# Substitutions in a nanobody against a Funneliformis protein

The target was 13758_t:CDS:1, from Funneliformis.

Target sequence: MLEVIEVTDVPPNTPDPKILDKWTQTDVKNHFRNQFVSKMRRYNITHYELESFLSQKLIGRDLLYVTFDVTYSFGMSYGSARRIFEEIERLKLR

Starting nanobody, numbered sequentially along the chain: QVQLQESGGGLVQPGGSLRLSCAASGTISDLLLLGWYRQAPGKERELVASIFRVGITKYAESVEGRFTISRDNVKNTLYLQMNSLKPEDTAMYYCRDPRSESWGQGTQVTVSS

Modelled complex:
Amino acid sequence: MLEVIEVTDVPPNTPDPKILDKWTQTDVKNHFRNQFVSKMRRYNITHYELESFLSQKLIGRDLLYVTFDVTYSFGMSYGSARRIFEEIERLKLR
Amino acid sequence: QVQLQESGGGLVQPGGSLRLSCAASGTISDLLLLGWYRQAPGKERELVASIFRVGITKYAESVEGRFTISRDNVKNTLYLQMNSLKPEDTAMYYCRDPRSESWGQGTQVTVSS
Repeated sequence: MLEVIEVTDVPPNTPDPKILDKWTQTDVKNHFRNQFVSKMRRYNITHYELESFLSQKLIGRDLLYVTFDVTYSFGMSYGSARRIFEEIERLKLR
Repeated sequence: QVQLQESGGGLVQPGGSLRLSCAASGTISDLLLLGWYRQAPGKERELVASIFRVGITKYAESVEGRFTISRDNVKNTLYLQMNSLKPEDTAMYYCRDPRSESWGQGTQVTVSS
């Protein structure tokens, strides 16, 4: 998985942001929108697909329980759902 | 935080059926996940069944094929249909939103001849 292999040599001790379990809906939206600009556009995820995901109004604690099949059900292509789910899994492992 | 109240438990013979209800004090349609848990005497609580907002369900192996979780977002109620009940299903049953930090009082299911 590309997200477990860092593209750059970024240290794993990056300053501790707000713990995922404590993320508000706004925190989730901000994170995934920022990822859209830097990573998800490279993976060919459309703005529409990103907004379909964000329209689910998830908070950080919800992300702890989301599975791939639930992600795919949010109305995006299989590839887009896989990339979004991979980012969710990466967030859990930080 | 939505308050959840369990009901529908009782005494039933092996092979029988029960339908548990979980009434919510508020809207459940936005909740990502709801679940039924159970705790038998002397054992830890275990997840029995879960249902995601989009309708995807997951079951413990021990109940798959016998139990059906469902929810009614209009009535704000979660259900657990329990068929082909066995003595090992005897437990206190709880419904829960994982966002909550507390448990309700539960509803007792006893399967005995």

All structures and effects on binding described here were predicted by computation, not measured.

## 1. R53Y/V54D/P98H

In the starting binder, the first incumbent, R53 hydrogen-bonded to the backbone of target Q56, V54 grazed target S73 and F74, and P98 rested against target Y65. This candidate was predicted to bind far worse and was discarded. It had no reliable placement on the target, so its contacts were unknown. An aspartate beside the hydrophobic target F74 may have been costly, but any of the substitutions could have been responsible.

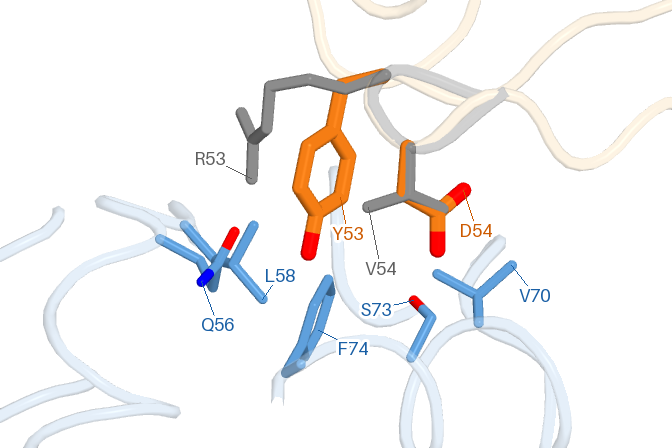
R53Y/V54D overlaid on the incumbent's pose, with old side chains gray, new ones orange, and target Q56, S73, F74 and their neighbors blue. Only one of the repeated predictions is pictured each time, with dashes for its possible hydrogen bonds; the text goes by what most predictions agree on, which may be fewer bonds.

## 2. V54I/K58E

Binder V54 lightly touched target S73 and F74, while K58, also in CDR2, lay against target T67 and formed a salt bridge with target D69. The pair amounted to a large downgrade in predicted binding, and the incumbent stayed. No trustworthy complex emerged. The likeliest cause was the charge reversal, which would set a carboxylate against the negative target D69.

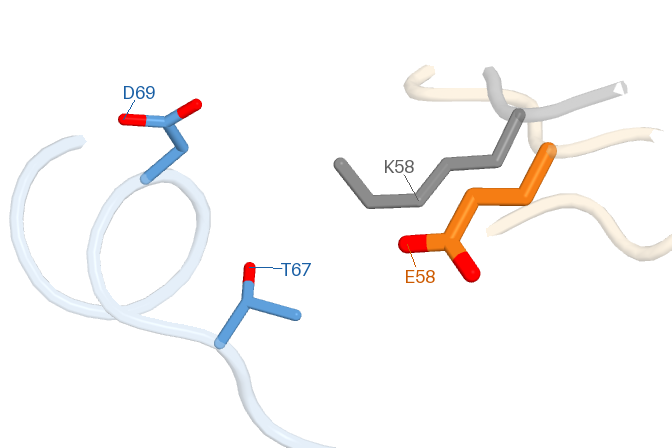
K58E beside target T67 and D69.

## 3. F52Y/T57I

Binder F52 leaned on target V70, whereas T57 had no consistent partner. Introducing F52Y/T57I increased predicted affinity, and this candidate became the incumbent. Y52 kept the contact with target V70 and added a hydrogen bond to the backbone of target Y65, while the binder's P98 backbone gained one to target R61. Tyrosine plausibly helped by adding a hydroxyl without giving up the ring. I57 made no steady contact, though an indirect contribution remained possible.

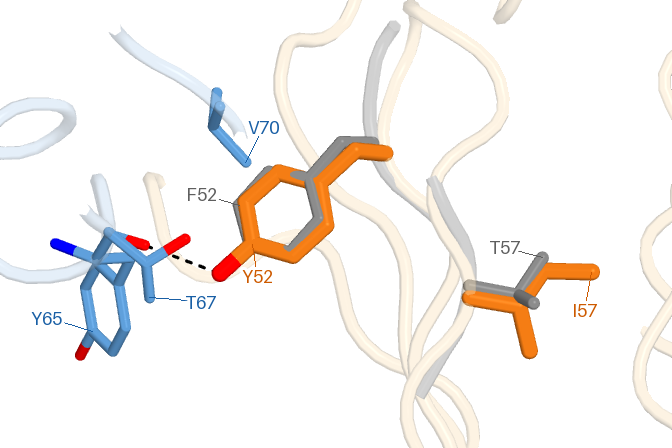
F52Y/T57I with target Y65, T67 and V70.

## 4. K58R/P98A

Binder K58 paired with target D69, and P98 in CDR3 touched target Y65 while its backbone bonded to target R61. Owing to K58R/P98A, the modelled complex weakened greatly, and neither substitution was kept. The binding geometry was uncertain. Arginine preserved the charge, so perhaps its broader tip fitted poorly, or alanine loosened a loop that proline had stiffened.

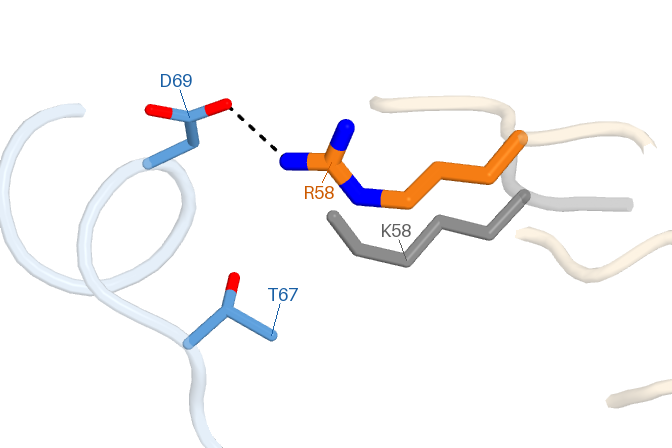
K58R near target T67 and D69.

## 5. Y52L/R99Y

Binder Y52 engaged target V70 and the Y65 backbone. Binder R99 lay along target I59, bonded through its backbone to target R61, and formed a salt bridge with target D62. Against the incumbent, the predicted outcome was a heavy loss. The rejected candidate could not be placed reliably, possibly because leucine lacks the hydroxyl and tyrosine cannot replace arginine's charge.

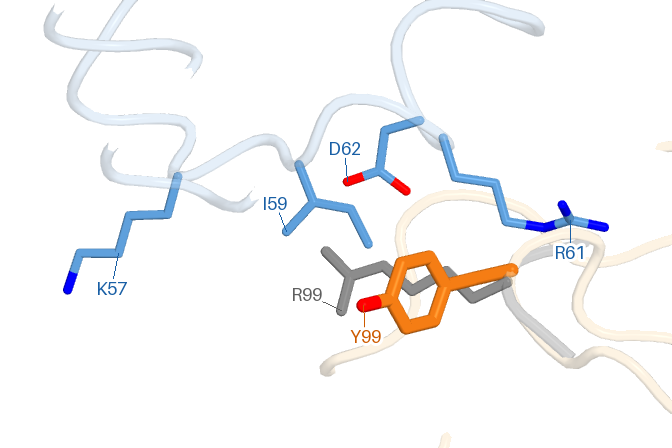
R99Y overlaid on the incumbent's pose, with target K57, I59, R61 and D62.

## 6. V54I/K58E

This pair returned on the Y52/I57 background, where binder V54 sat against target S73 and F74, and K58 still paired with target D69. The variant was again predicted to bind far worse and was dropped. With no dependable pose, repulsion from target D69 remained the natural inference, although V54I was never tested apart from K58E.

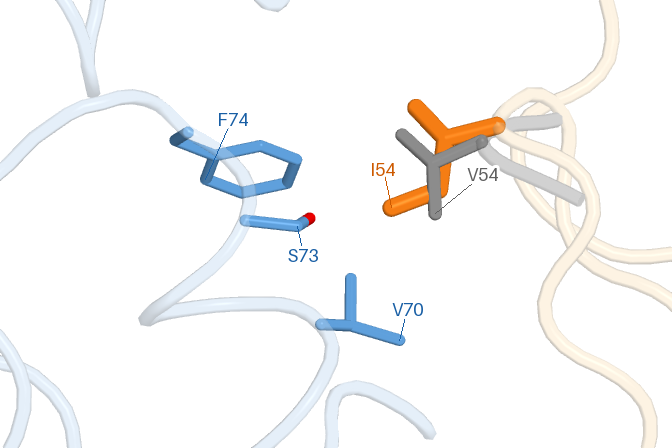
V54I among target V70, S73 and F74.

## 7. L32F/I56V/P98K

Binder L32 in CDR1 touched target L58 and D62, I56 touched target D69 and V70, and P98 met target R61 and Y65. Together the substitutions were an upgrade to predicted binding, and all were carried forward.

F32 retained leucine's partners and also reached target V66 and F74. V56 kept only target V70, K98 preserved proline's contacts, and binder R53 lost its hydrogen bond to target Q56. The larger ring probably covered the hydrophobic patch more fully, but its contribution was not isolated.

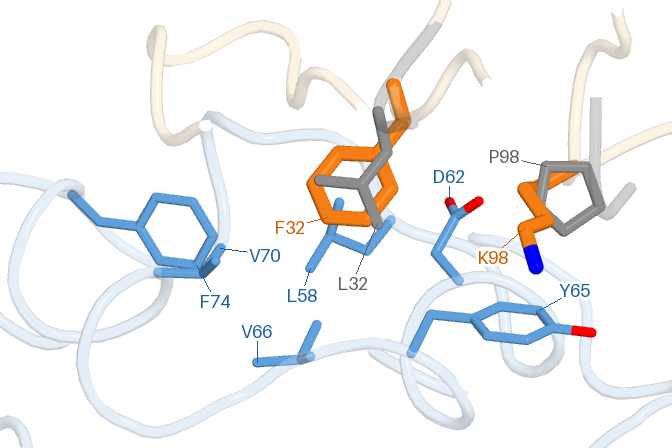
L32F/P98K with target L58, D62, Y65, V66 and F74.

## 8. F32N/L33A

Binder F32 covered target L58, D62, V66 and F74, and its neighbor L33 rested on target Y65. Introducing F32N/L33A sharply decreased predicted affinity, so the incumbent stood. No credible pose was found. Both replacements were smaller and less hydrophobic, which probably stripped CDR1 of the surface it had buried against the target.

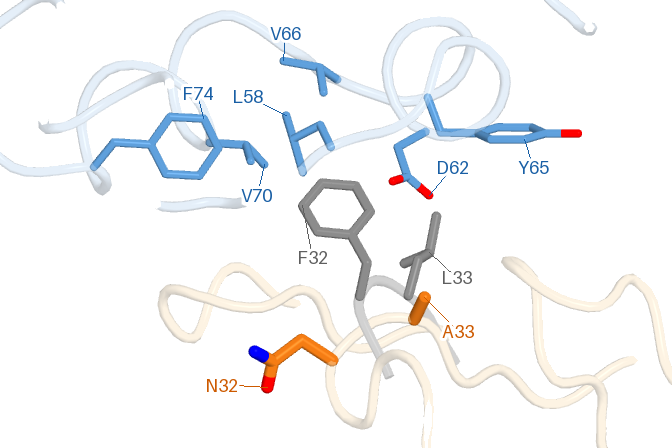
F32N/L33A overlaid on the incumbent's pose, with target L58, Y65, V66 and F74.

## 9. Y52R/R53F/R99L

Binder Y52 contacted target Y65 and V70, and R53 showed its bond to the target Q56 backbone again in this model of the incumbent. Binder R99 engaged target K57, I59, R61 and D62. With these substitutions, the predicted complex weakened severely, and the candidate was set aside. Its placement was unresolved. Losing an aromatic ring along with the polar bonds of both arginines was a plausible cause.

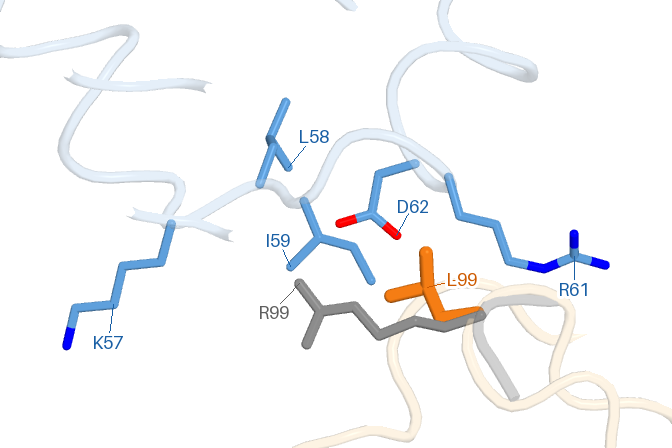
R99L overlaid on the incumbent's pose, near target K57, I59, R61 and D62.

## 10. L33I/Y52F

Binder L33 and Y52 both touched target Y65, with Y52 also bonding to its backbone and contacting target V70. The predicted outcome relative to the incumbent was a loss, and the pair was not adopted. I33 still met target Y65, F52 lay against target Y65, V66 and V70, and binder V56 picked up target D69, but the hydrogen bond was gone. Read alongside candidate 3, this suggested that the hydroxyl mattered, although each comparison included a second substitution.

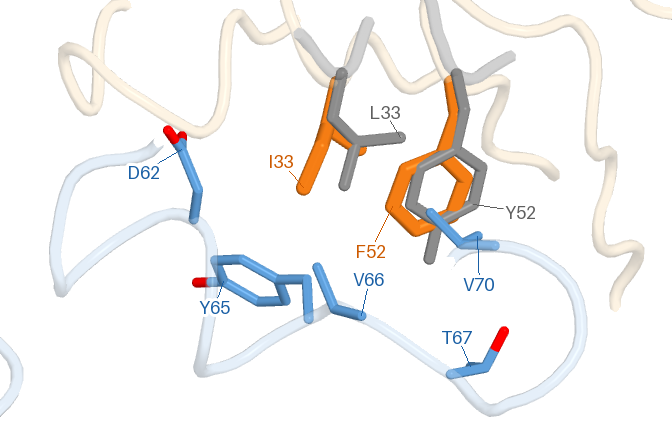
L33I/Y52F with target Y65, V66 and V70.

## 11. F32L/R53Y/K98G

Binder F32 spanned target L58, D62, V66 and F74, R53 bonded to target Q56, and K98 met target R61 and Y65. This variant was expected to bind far worse and went no further. It lacked a convincing pose. Leucine had supported a defined interface in earlier incumbents, so suspicion also fell on the missing arginine and on glycine's flexibility in CDR3.

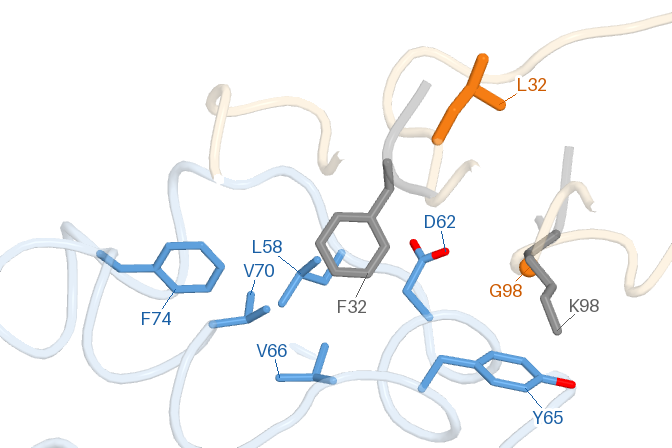
F32L/K98G near target L58, Y65, V66 and F74.

## 12. K98P/S100N

Binder K98 touched target Y65 and bonded through its backbone to target R61, while S100 had no lasting contact. The pair counted as an upgrade in predicted binding and gave the new incumbent. The restored P98 made the same contacts as lysine, and N100 found no steady partner, so the contacts did not explain the gain. Proline may have held CDR3 closer to its bound shape.

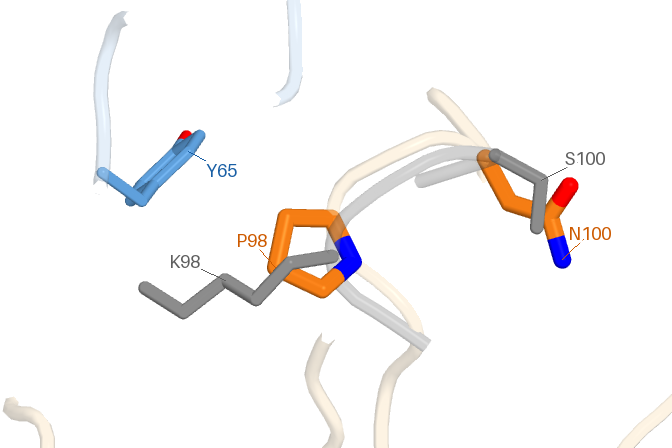
K98P/S100N with target Y65.

## 13. F32H/K58V

Binder F32 now touched target V70 as well as L58, D62, V66 and F74, and binder K58 met target T67 and D69. Introducing F32H/K58V greatly decreased computed affinity, leaving the incumbent in place. No bound arrangement could be trusted. Histidine was probably too polar for the hydrophobic patch, and valine could not form the salt bridge, but their effects could not be separated.

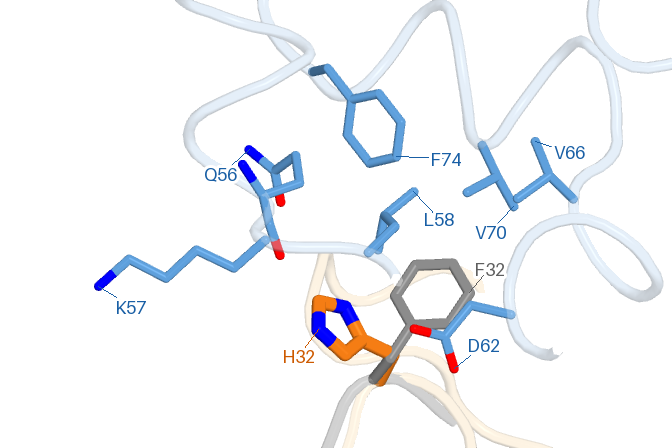
F32H overlaid on the incumbent's pose, among target L58, D62, V66, V70 and F74.

## 14. Y52L/R53N/P98S

Binder Y52 and R53 bonded to the target backbone at Y65 and Q56, respectively, and binder P98 contacted target R61 and Y65. Owing to these substitutions, the modelled complex became much weaker, and none was retained. The pose was indeterminate. The shorter CDR2 side chains may have fallen short of the target backbone, while serine would have relaxed CDR3.

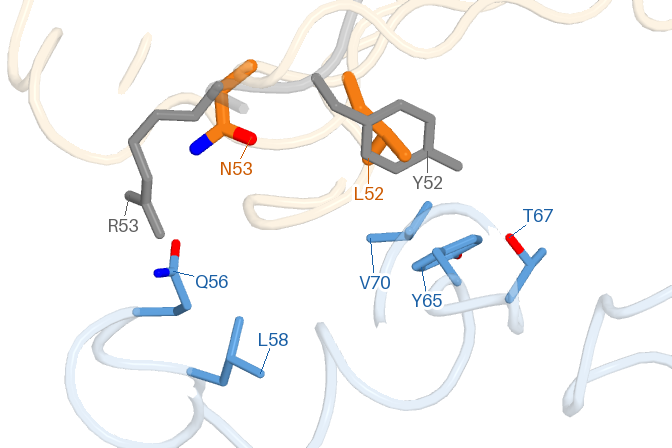
Y52L/R53N with target Q56, Y65 and V70.

## 15. V54Y/V56H

Binder V54 nestled against target S73 and F74, and V56 against target D69 and V70. Compared with the incumbent, the predicted result was a large loss, and the candidate was rejected.

Y54 hydrogen-bonded to target S73 and touched V70 and F74, while H56 kept valine's partners and bonded to target D69. Binder K58 traded its packing against target T67 for a hydrogen bond, and E101 gained contact with target R61. However, binder F32 lost target V70 and F74. The bulkier rings may have crowded it off the patch, at a cost that new hydrogen bonds did not repay.

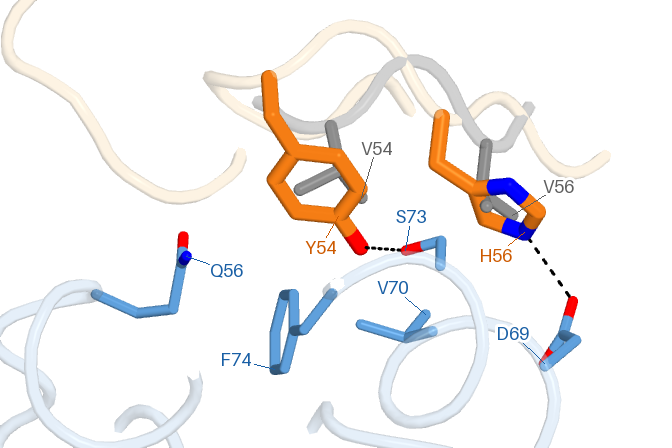
V54Y/V56H beside target D69, V70, S73 and F74.

## 16. Y52W/K58P

Binder Y52 engaged target Y65 and V70, and K58 lay across target T67 to pair with D69. This variant was predicted to bind far worse, so the incumbent remained. No well-defined complex resulted. Tryptophan may have been too large for the tyrosine site, while proline removed the charge and could have distorted the backbone.

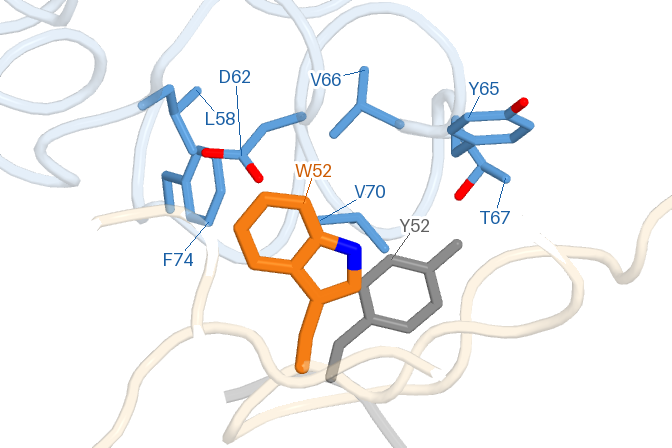
Y52W among target Y65, V66, T67 and V70.

## 17. F32L/V54N

Binder F32 covered target L58, D62, V66, V70 and F74, and binder V54 adjoined target S73 and F74. The pair represented a steep downgrade in predicted binding and was discarded. Its contacts could not be established. Shrinking one side chain and making the other polar probably weakened the hydrophobic cover over target F74.

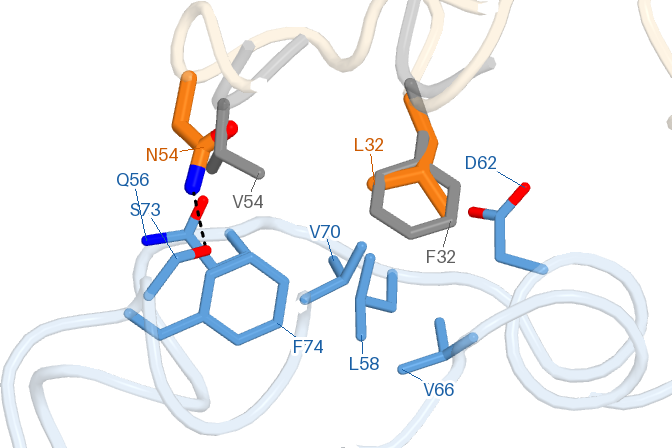
F32L/V54N with target L58, V66, V70, S73 and F74.

## The final design and what the target wanted

The best design overall was candidate 12, which differed from the start by L32F/F52Y/I56V/T57I/S100N. It was predicted to bind far better than the starting nanobody, with a confidently modelled interface.

Final sequence: QVQLQESGGGLVQPGGSLRLSCAASGTISDLFLLGWYRQAPGKERELVASIYRVGVIKYAESVEGRFTISRDNVKNTLYLQMNSLKPEDTAMYYCRDPRNESWGQGTQVTVSS

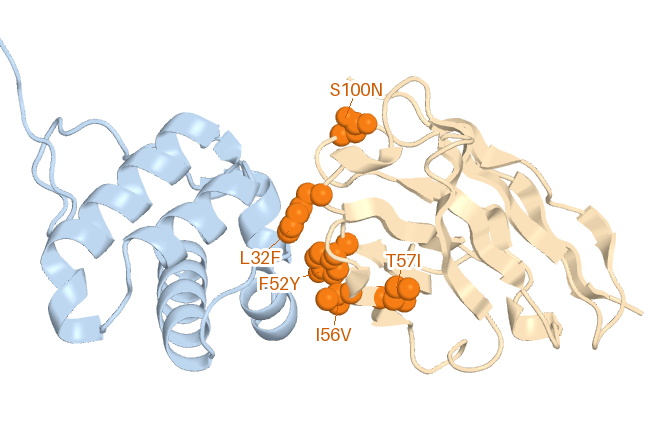
The final complex, with the target pale blue, the binder pale orange, and side chains that differ from the start as orange spheres.

The predictions favored a hydrophobic center, with binder F32 spread over target L58, V66, V70 and F74, and binder L33 against target Y65. Tyrosine suited binder position 52, offering a ring for target V70 and a hydroxyl for the target Y65 backbone. Compact valines at binder positions 54 and 56 appeared to complete the patch without crowding it.

Around that center, the predictions favored positive binder residues opposite target acids, K58 facing D69 and R99 facing D62. They also favored keeping binder R53 for the target Q56 backbone and P98 against target Y65. Binder E101 formed a salt bridge with target R61. Like charges remained close, binder R96 to target R61 and binder E101 to target D21, and relieving them went untested.

Because substitutions always came in groups, these preferences were inferences. On that footing, the predictions argued against removing or reversing the charges at binder positions 58 and 99, making the hydrophobic center smaller or more polar, replacing Y52, and placing bulky rings at 54 and 56, even when they added hydrogen bonds.